The target is a DUF5753 domain-containing protein from Actinomadura.

Target sequence: MVKFAKAGHEVEWFKTHSEHEAKASHLRIWELGWVPGLFQIEAYARAMFEASGVEDVEDGVAARLSRQTCLDRKPRPRVWVILDQGVLDQPVGGPEIMRAQLARLVELARQPNITVRVVPRDVGAHVGRDGSFKIMTVDGADVVYTVAQGGGRLVQDATEISSYRDWFDRIGDVALPKDASLRLLVETMERYS

Starting binder sequence: DDQDAIFKFFDKLMEKFERMMEELEEKLEKNGGDDDDDDEELEKEMEEAEDIFINILHKFLIN

The predicted pose of the binder on its target:
């Protein structure tokens, strides 16, 4: 029987990623293109799955929403999210859904365990332009999940992980402060009708 | 279990991927490997199916 090496590899670390996300004490998320799955409302997630052509849309939405229970765990995880401004400006599902999605982000950003910051459109070139990633702290050790051509990577090498911590800090150097980011979220939400 | 929905969706994706690959493999066997052009086209379809499955995993289950 021919084993499909790419699919088999992706299965293995998908299960590892799911396990890590469920128990992580700290999450650092950089997103270029989508609202992070942990922060999506149902309608946004549905629009994303519908655009993909996946037949089992409602099962995919349920899976997406089930991941979010980690945010209600005790103790709650400490979450830092940096978003590219383009994430806010892309009306996934249309303006009504996107307004509701941004309202959810504003609600989350007010929680003491969650910080949301935004890299404004006019920054130009910076290290985050190469792709989205997240750093998860599990049992006192960091692991990195990143997206690459041909599949995602679960990074466990200490030297490579150190680079992602540096990149997250450098993206933070060009992001708006917390309060200005919240104002931009609200302003953007109000422009959708 | 909070993760049941996650693994249910994953299992469904995996079943569909495996069925599609089985069907393509059966076509490859029925064409009898005597026609290299048809085999090459079927092998491309199998590779494309794998890439689609991987993309769905990354975009929708992991993001």
């Amino acid at each position: 029987m021919v084993k499909f090496a790419k699919a088999g590899h992706e299965v293995e670390w998908f299960k590892t990623h799911s396990e890590h996300e469920a128990k992580a004490s700290h999450l650092r998320i950089w997103e270029l293109g989508w609202v992070p799955g942990l922060f999506q409302i149902e309608a946004y997630a549905r629009a994303m799955f519908e655009a993909s052509g996946v037949e089992d849309v409602e099962d995919g939405v349920a899976a997406r929403l089930s991941r979010q229970t980690c945010l209600d765990r005790k103790p709650r995880p400490r979450v830092w999210v940096i978003l590219d401004q383009g994430v806010l400006d892309q009306p996934v599902g249309g303006p009504e859904i996107m307004r509701a999605q941004l309202a959810r982000l504003v609600e989350l950003a007010r929680q003491p365990n969650i910080t949301v910051r935004v890299v404004p459109r006019d920054v130009g070139a910076h290290v985050g332009r190469d792709g989205s990633f997240k750093i998860m702290t599990v049992d006192g050790a960091d692991v990195v999940y990143t997206v690459a051509q041909g599949g995602g990577r679960l990074v466990q090498d200490a030297t490579e992980i150190s680079s992602y911590r540096d990149w997250f800090d450098r993206i933070g150097d060009v992001a708006l402060p917390k309060d200005a980011s919240l104002r931009l979220l609200v302003e953007t939400m109000e422009r959708y009708s | 279990d909070d993760q049941d929905a996650i693994f249910k969706f994953f299992d469904k994706l995996m079943e569909k991927f495996e069925r599609m690959m089985e069907e393509l493999e059966e076509k490859l066997e029925k064409n009898g490997g005597d026609d290299d052009d048809d085999d090459e086209e079927l092998e491309k379809e199998m590779e494309e199916a794998e890439d689609i499955f991987i993309n769905i995993l990354h975009k929708f289950l992991i993001n």

All structures and outcomes here are computed predictions, not laboratory measurements.

## Candidate 1

Q: Is M14D+M46Y+F53V bad news for the binder?

A: Yes, predicted binding suffers. In the starting binder, M14, M46 and F53 cover target F4, A7 and V11. Adding charge and reshaping this hydrophobic cover may spoil the fit, but no reliable pose emerges. The start remains the working design.

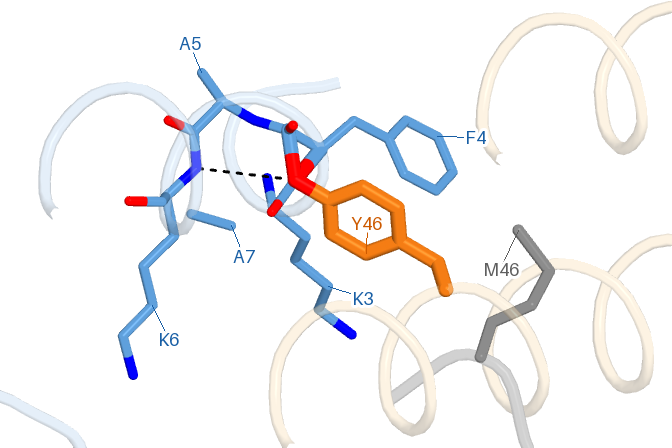
M46Y beside target F4, K6 and A7, with the old side chain gray, the new one orange and target residues blue. Each close-up shows one of several predicted models, with close polar atoms joined by dashes; the text follows the consensus of the predictions, so the two can differ.

## Candidate 2

Q: Does F10M+E25Q+I62M gain or lose affinity?

A: Neither; predicted affinity is about the same, so the working design stays. Binder M10 keeps the phenylalanine's contacts with target V11 and F14, and binder E25 has little contact to lose. Binder residue 62 trades target W13, F14, H17 and Y145 for S132, F133 and V147.

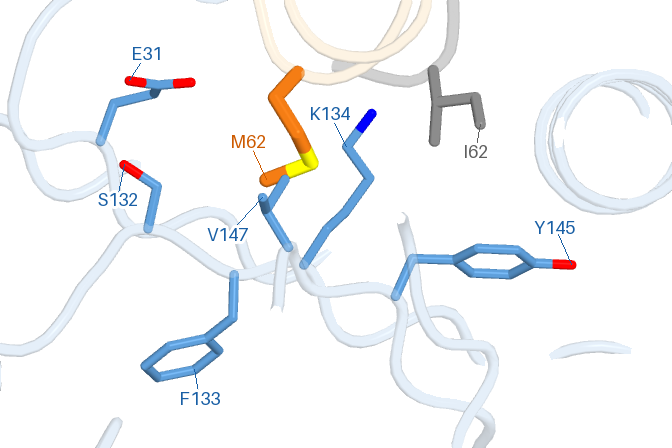
I62M near target S132, F133 and V147, with the old binder overlaid on the new pose.

## Candidate 3

Q: Assume we introduce F53L+L57K+F60V. Is binding predicted to drop?

A: Yes, it is. Beforehand, binder F53 rests on target A7 and V11, binder L57 on target E10, and binder F60 on target M48, F49 and S52. Lost hydrophobic packing is plausible, though there is no dependable pose to check.

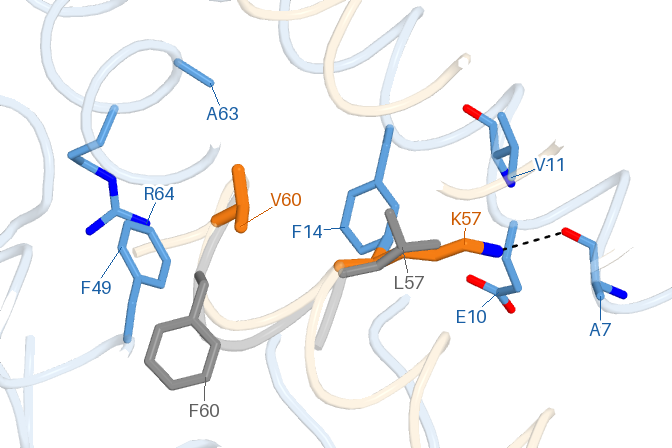
F60V+L57K near target E10, F14, F49 and R64.

## Candidate 4

Q: Where does I6V+F7N+I62P land relative to the working design?

A: Far above it in predicted binding, and it becomes the working design. Binder V6 keeps target A63 and exchanges F14 and R67 for S18, while binder residue 7 moves from target F14 to K15. Binder P62 leaves the patch around target W13 for W34 and M48, its backbone hydrogen bonding to target R64. Proline may steady the binder's tail, but no single swap can take the credit.

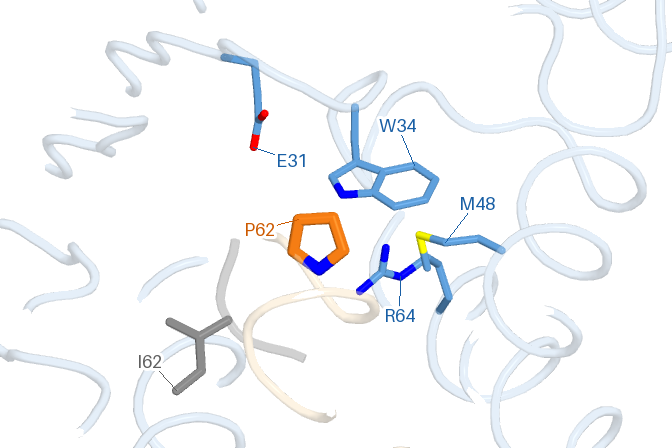
I62P near target W34, M48 and R64, with the old binder overlaid on the new pose.

## Candidate 5

Q: What does Q3A+M14Y+K59N do to the strength of the complex?

A: It weakens the modelled complex. Binder A3 loses glutamine's hydrogen bonds to target K15, S18 and E19, and binder N59 loses a backbone hydrogen bond to target W34. Binder Y14 keeps methionine's partners, so the missing bonds may matter more.

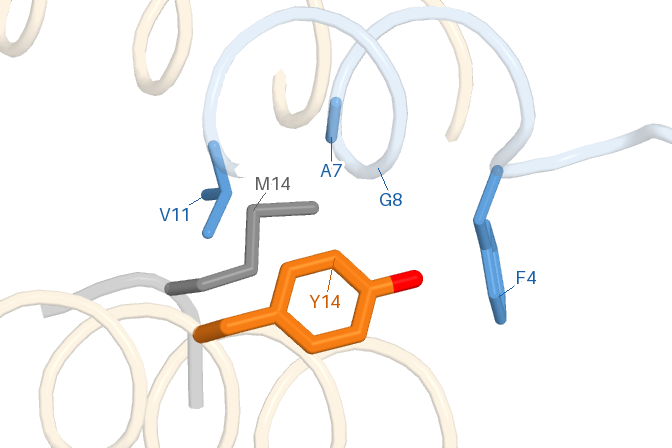
M14Y beside target A7, G8 and V11.

## Candidate 6

Q: Does N7W+K12R+F60M loosen the binder's hold?

A: Yes, the predicted hold is greatly reduced. Binder W7 adds contact with target E19, but binder R12, though still positive, loses lysine's salt bridges to target D56 and D59. Binder residue 60 shifts from target W34, A51 and S52 to F49 and R64.

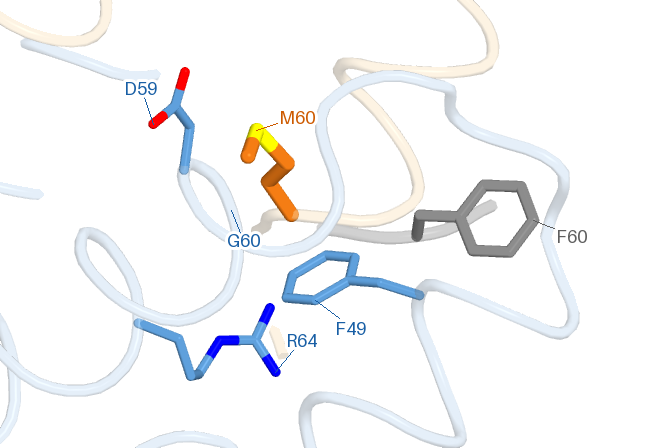
F60M near target F49 and R64, with the old binder overlaid on the new pose.

## Candidate 7

Q: Is F53I+H58Q+K59E bad news for binding?

A: Yes, predicted binding suffers badly, and the binder cannot be placed reliably. Before the swaps, binder F53 touches target A7, the backbone of binder K59 bonds to target W34, and binder H58 bonds to target E10 while lying against W13 and V147. Polar glutamine may fill that partly hydrophobic site poorly.

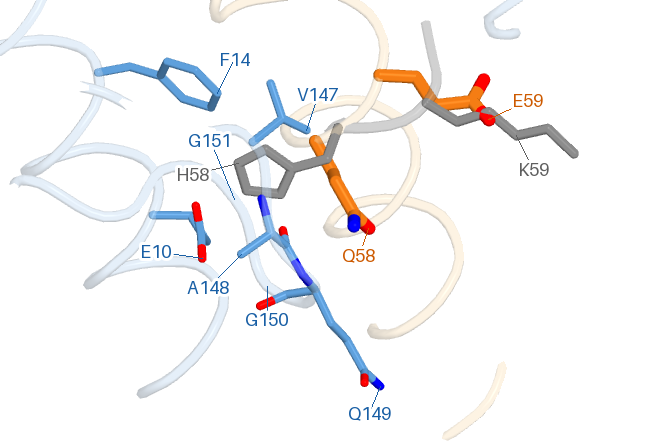
H58Q+K59E near target E10, F14, V147 and G151.

## Candidate 8

Q: Does V6W+L57I+P62N gain or lose affinity?

A: It loses predicted affinity. Binder W6 reaches further, to target R64 and R67, and binder I57 adds target E10. Binder N62, however, gives up proline's packing against target W34 and M48. Reaching more of the target does not guarantee a better design.

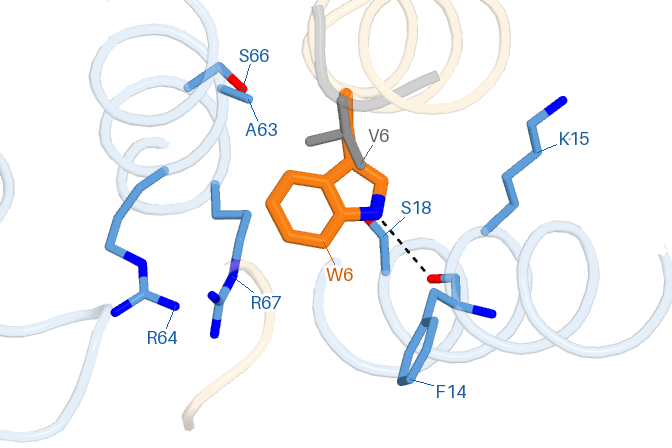
V6W among target F14, S18, A63, R64 and R67.

## Candidate 9

Q: Suppose we make A5S+E50Q+P62D. Is binding expected to drop?

A: Yes, it is. Binder residue 5 stays peripheral, and binder Q50 keeps the hydrogen bonds to the backbone of target K6 and A7. Binder D62 loses target W34 and M48, perhaps because a charged group suits that nonpolar surface poorly.

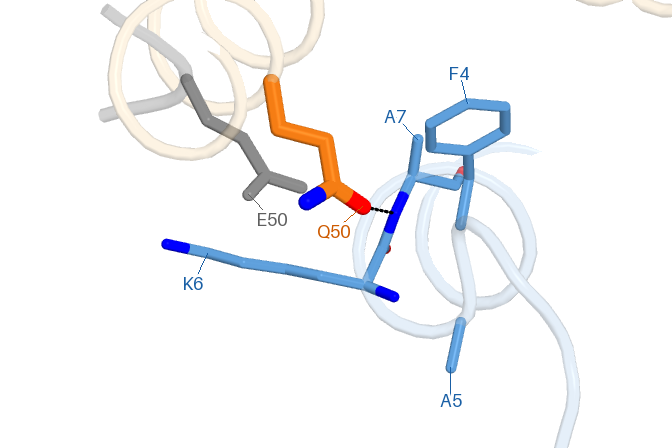
E50Q beside target F4, K6 and A7.

## Candidate 10

Q: Where does A5P+E47N+K59R land against the working design?

A: Below it in predicted binding. Binder N47 only grazes target K6, and binder R59 keeps the backbone bond to target W34. Binder P5 settles against target A63 and S66, but binder D2 loses its hydrogen bonds to target S66 and T69. Proline may distort the start of the first helix.

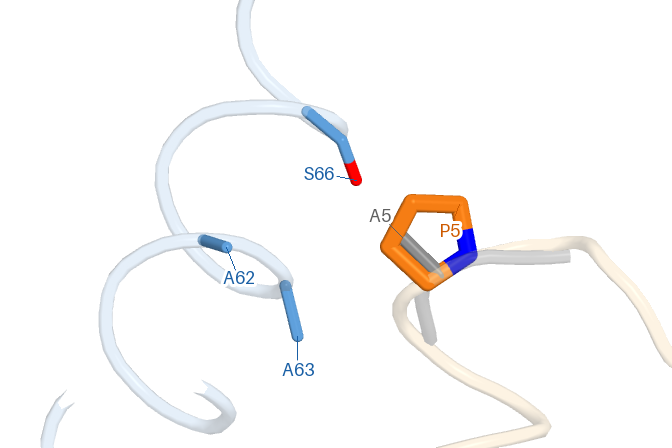
A5P beside target A62, A63 and S66.

## Candidate 11

Q: What does K16I+H58L do to the strength of the complex?

A: It is predicted to weaken it. Binder I16 cannot form lysine's salt bridges to target E55 and D56. Binder L58 keeps target V147 and G151 but loses histidine's other contacts, including hydrogen bonds to target E10 and G152. This pair alone cannot tell us which loss matters.

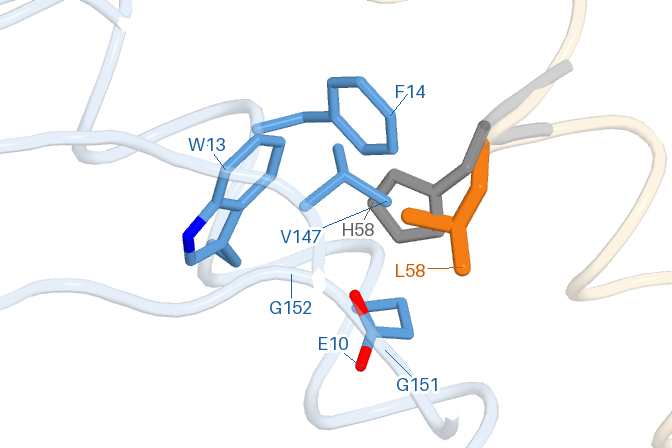
H58L among target E10, W13, V147 and G151.

## Candidate 12

Q: Does A5G+M14Y+F17L reduce how well the binder holds on?

A: Yes, the computed hold falls sharply, leaving no trustworthy pose. Binder M14 and F17 normally cover target F4, A7, G8 and V11, while binder A5 hardly meets the target. Glycine may loosen the helix just as the other swaps disturb its packing.

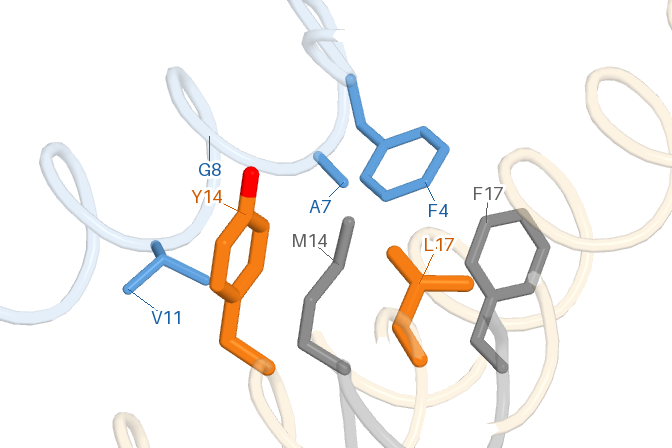
M14Y+F17L near target F4, A7, G8 and V11.

## Candidate 13

Q: Is F9Y+K59N bad news for binding?

A: Yes, predicted binding suffers heavily. Binder Y9 keeps target F49, D59, G60 and A63 but loses D56, and binder N59 merely brushes target W34 instead of bonding to it. These modest changes do not explain so large a fall.

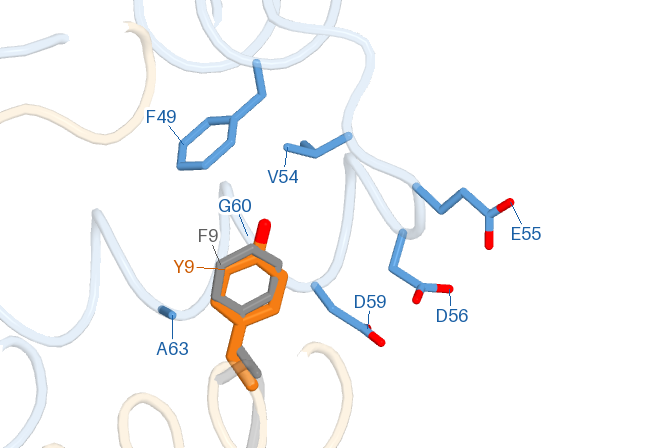
F9Y among target F49, D56, D59, G60 and A63.

## Candidate 14

Q: Does M14V+F17M+I56N gain or lose affinity?

A: It loses affinity in the prediction. The shorter binder V14 keeps target V11 but no longer reaches A7 or G8, which may contribute. Binder M17 retains target F4 and A7, and binder residue 56 remains marginal.

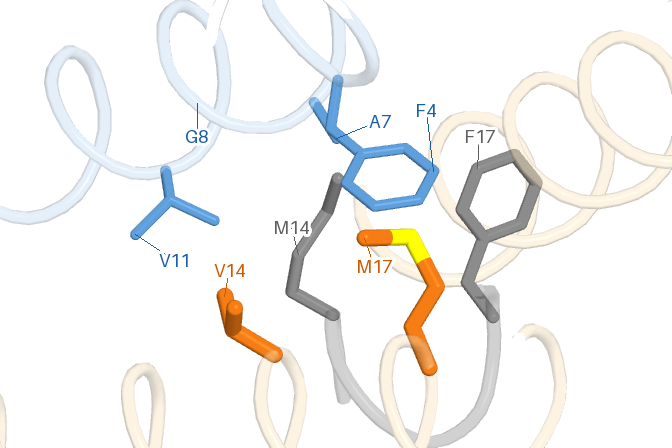
M14V+F17M beside target F4, A7, G8 and V11.

## Candidate 15

Q: Assume we introduce F10V+F60V. Is binding predicted to drop?

A: No, it is predicted to stay about level, and the working design is unchanged. Binder V10 keeps target F14 and trades K15 for V11. Binder V60 keeps target S52, trades W34 and A51 for F49, and gains a backbone bond to target R64. Neither aromatic ring seems essential.

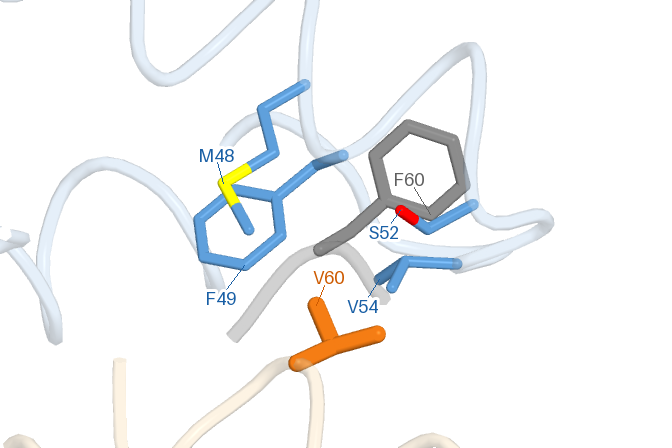
F60V near target M48, F49 and S52, with the old binder overlaid on the new pose.

## Candidate 16

Q: Where does F9Y+F10V+F60V land relative to the working design?

A: Above it in predicted binding, and all three swaps carry forward. Binder Y9 leaves target F49 and hydrogen bonds to the backbone of target E55, while the valines sit much as in candidate 15. Since they are neutral by themselves, F9Y makes the difference here. The new bond, absent in candidate 13, may be why.

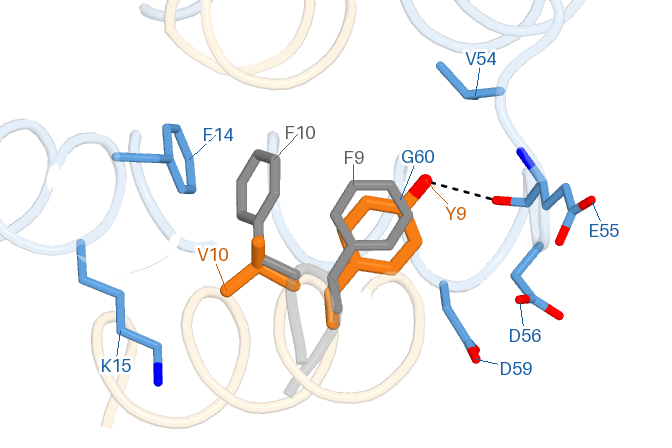
F9Y+F10V near target F14, K15, E55, D56 and D59.

## Candidate 17

Q: What does L13S+P62S+N63R do to the strength of the complex?

A: It greatly weakens the modelled complex. Binder S13 loses target E55. Binder P62 by now lies against target W13, F14 and H17, and serine gives up that packing. Binder R63 loses asparagine's hydrogen bonds to target E31, Q40 and R64, a network that probably suits a compact amide.

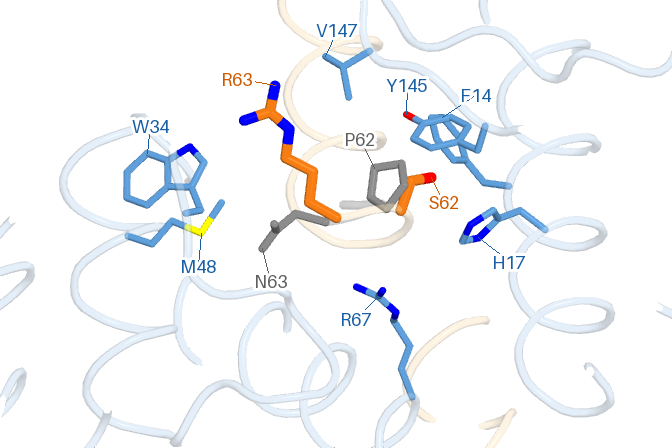
N63R+P62S near target F14, H17, W34, M48 and Y145.

## Candidate 18

Q: Does L57V+H58L reduce the binder's hold?

A: No, the predicted hold becomes firmer, and both swaps are kept. Binder V57 retains target E10 and V11. Binder L58 gives up histidine's hydrogen bonds but nestles against target E10, W13, V147 and G151. Unlike in candidate 11, it keeps the first two, so leucine's fit may depend on the surrounding design.

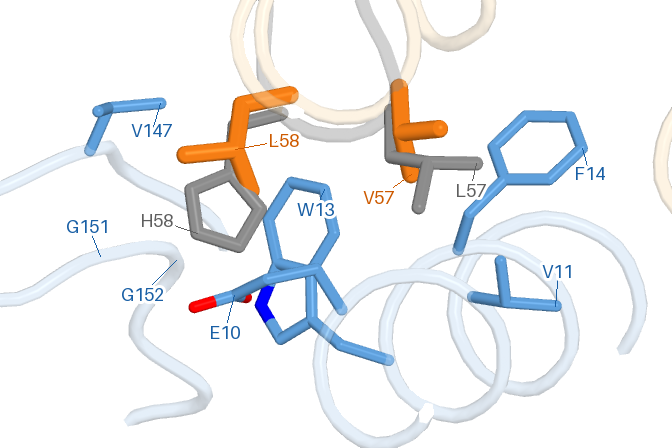
H58L+L57V among target E10, V11, W13, V147 and G151.

## What the predictions favor

The best design, predicted to bind far better than the start, carries I6V+F7N+F9Y+F10V+L57V+H58L+F60V+I62P.

Final sequence: DDQDAVNKYVDKLMEKFERMMEELEEKLEKNGGDDDDDDEELEKEMEEAEDIFINIVLKVLPN

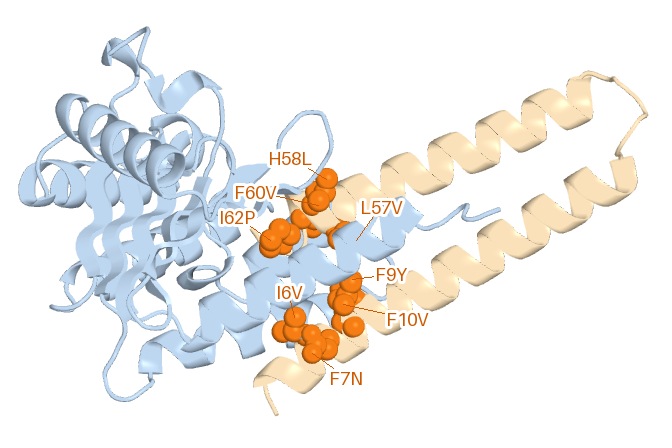
The whole final complex, with the target pale blue, the binder pale orange and side chains that differ from the start as orange spheres.

The predictions favor a hydrophobic binder face along target F4, A7, V11 and F14. Binder M14, F17 and F53 supply the bulk, while valine suffices at 6, 10 and 57, and at 60 beside target F49. Alongside these valines, they favor binder Y9 bonding to the backbone of target E55, and binder L58 against target W13 and V147.

They also favor keeping binder K12 and K16 opposite the acidic patch around target D56, and polar binder D2 and Q3 for hydrogen bonds. The preferred binder tail has P62 against the target's aromatic rings and N63 bonding to target E31, Q40 and R64.

Changes to avoid, each seen only alongside other swaps, include polar residues at binder position 62, arginine at 63, proline or glycine at 5, and replacing binder K12, M14, K16, F17 or F53.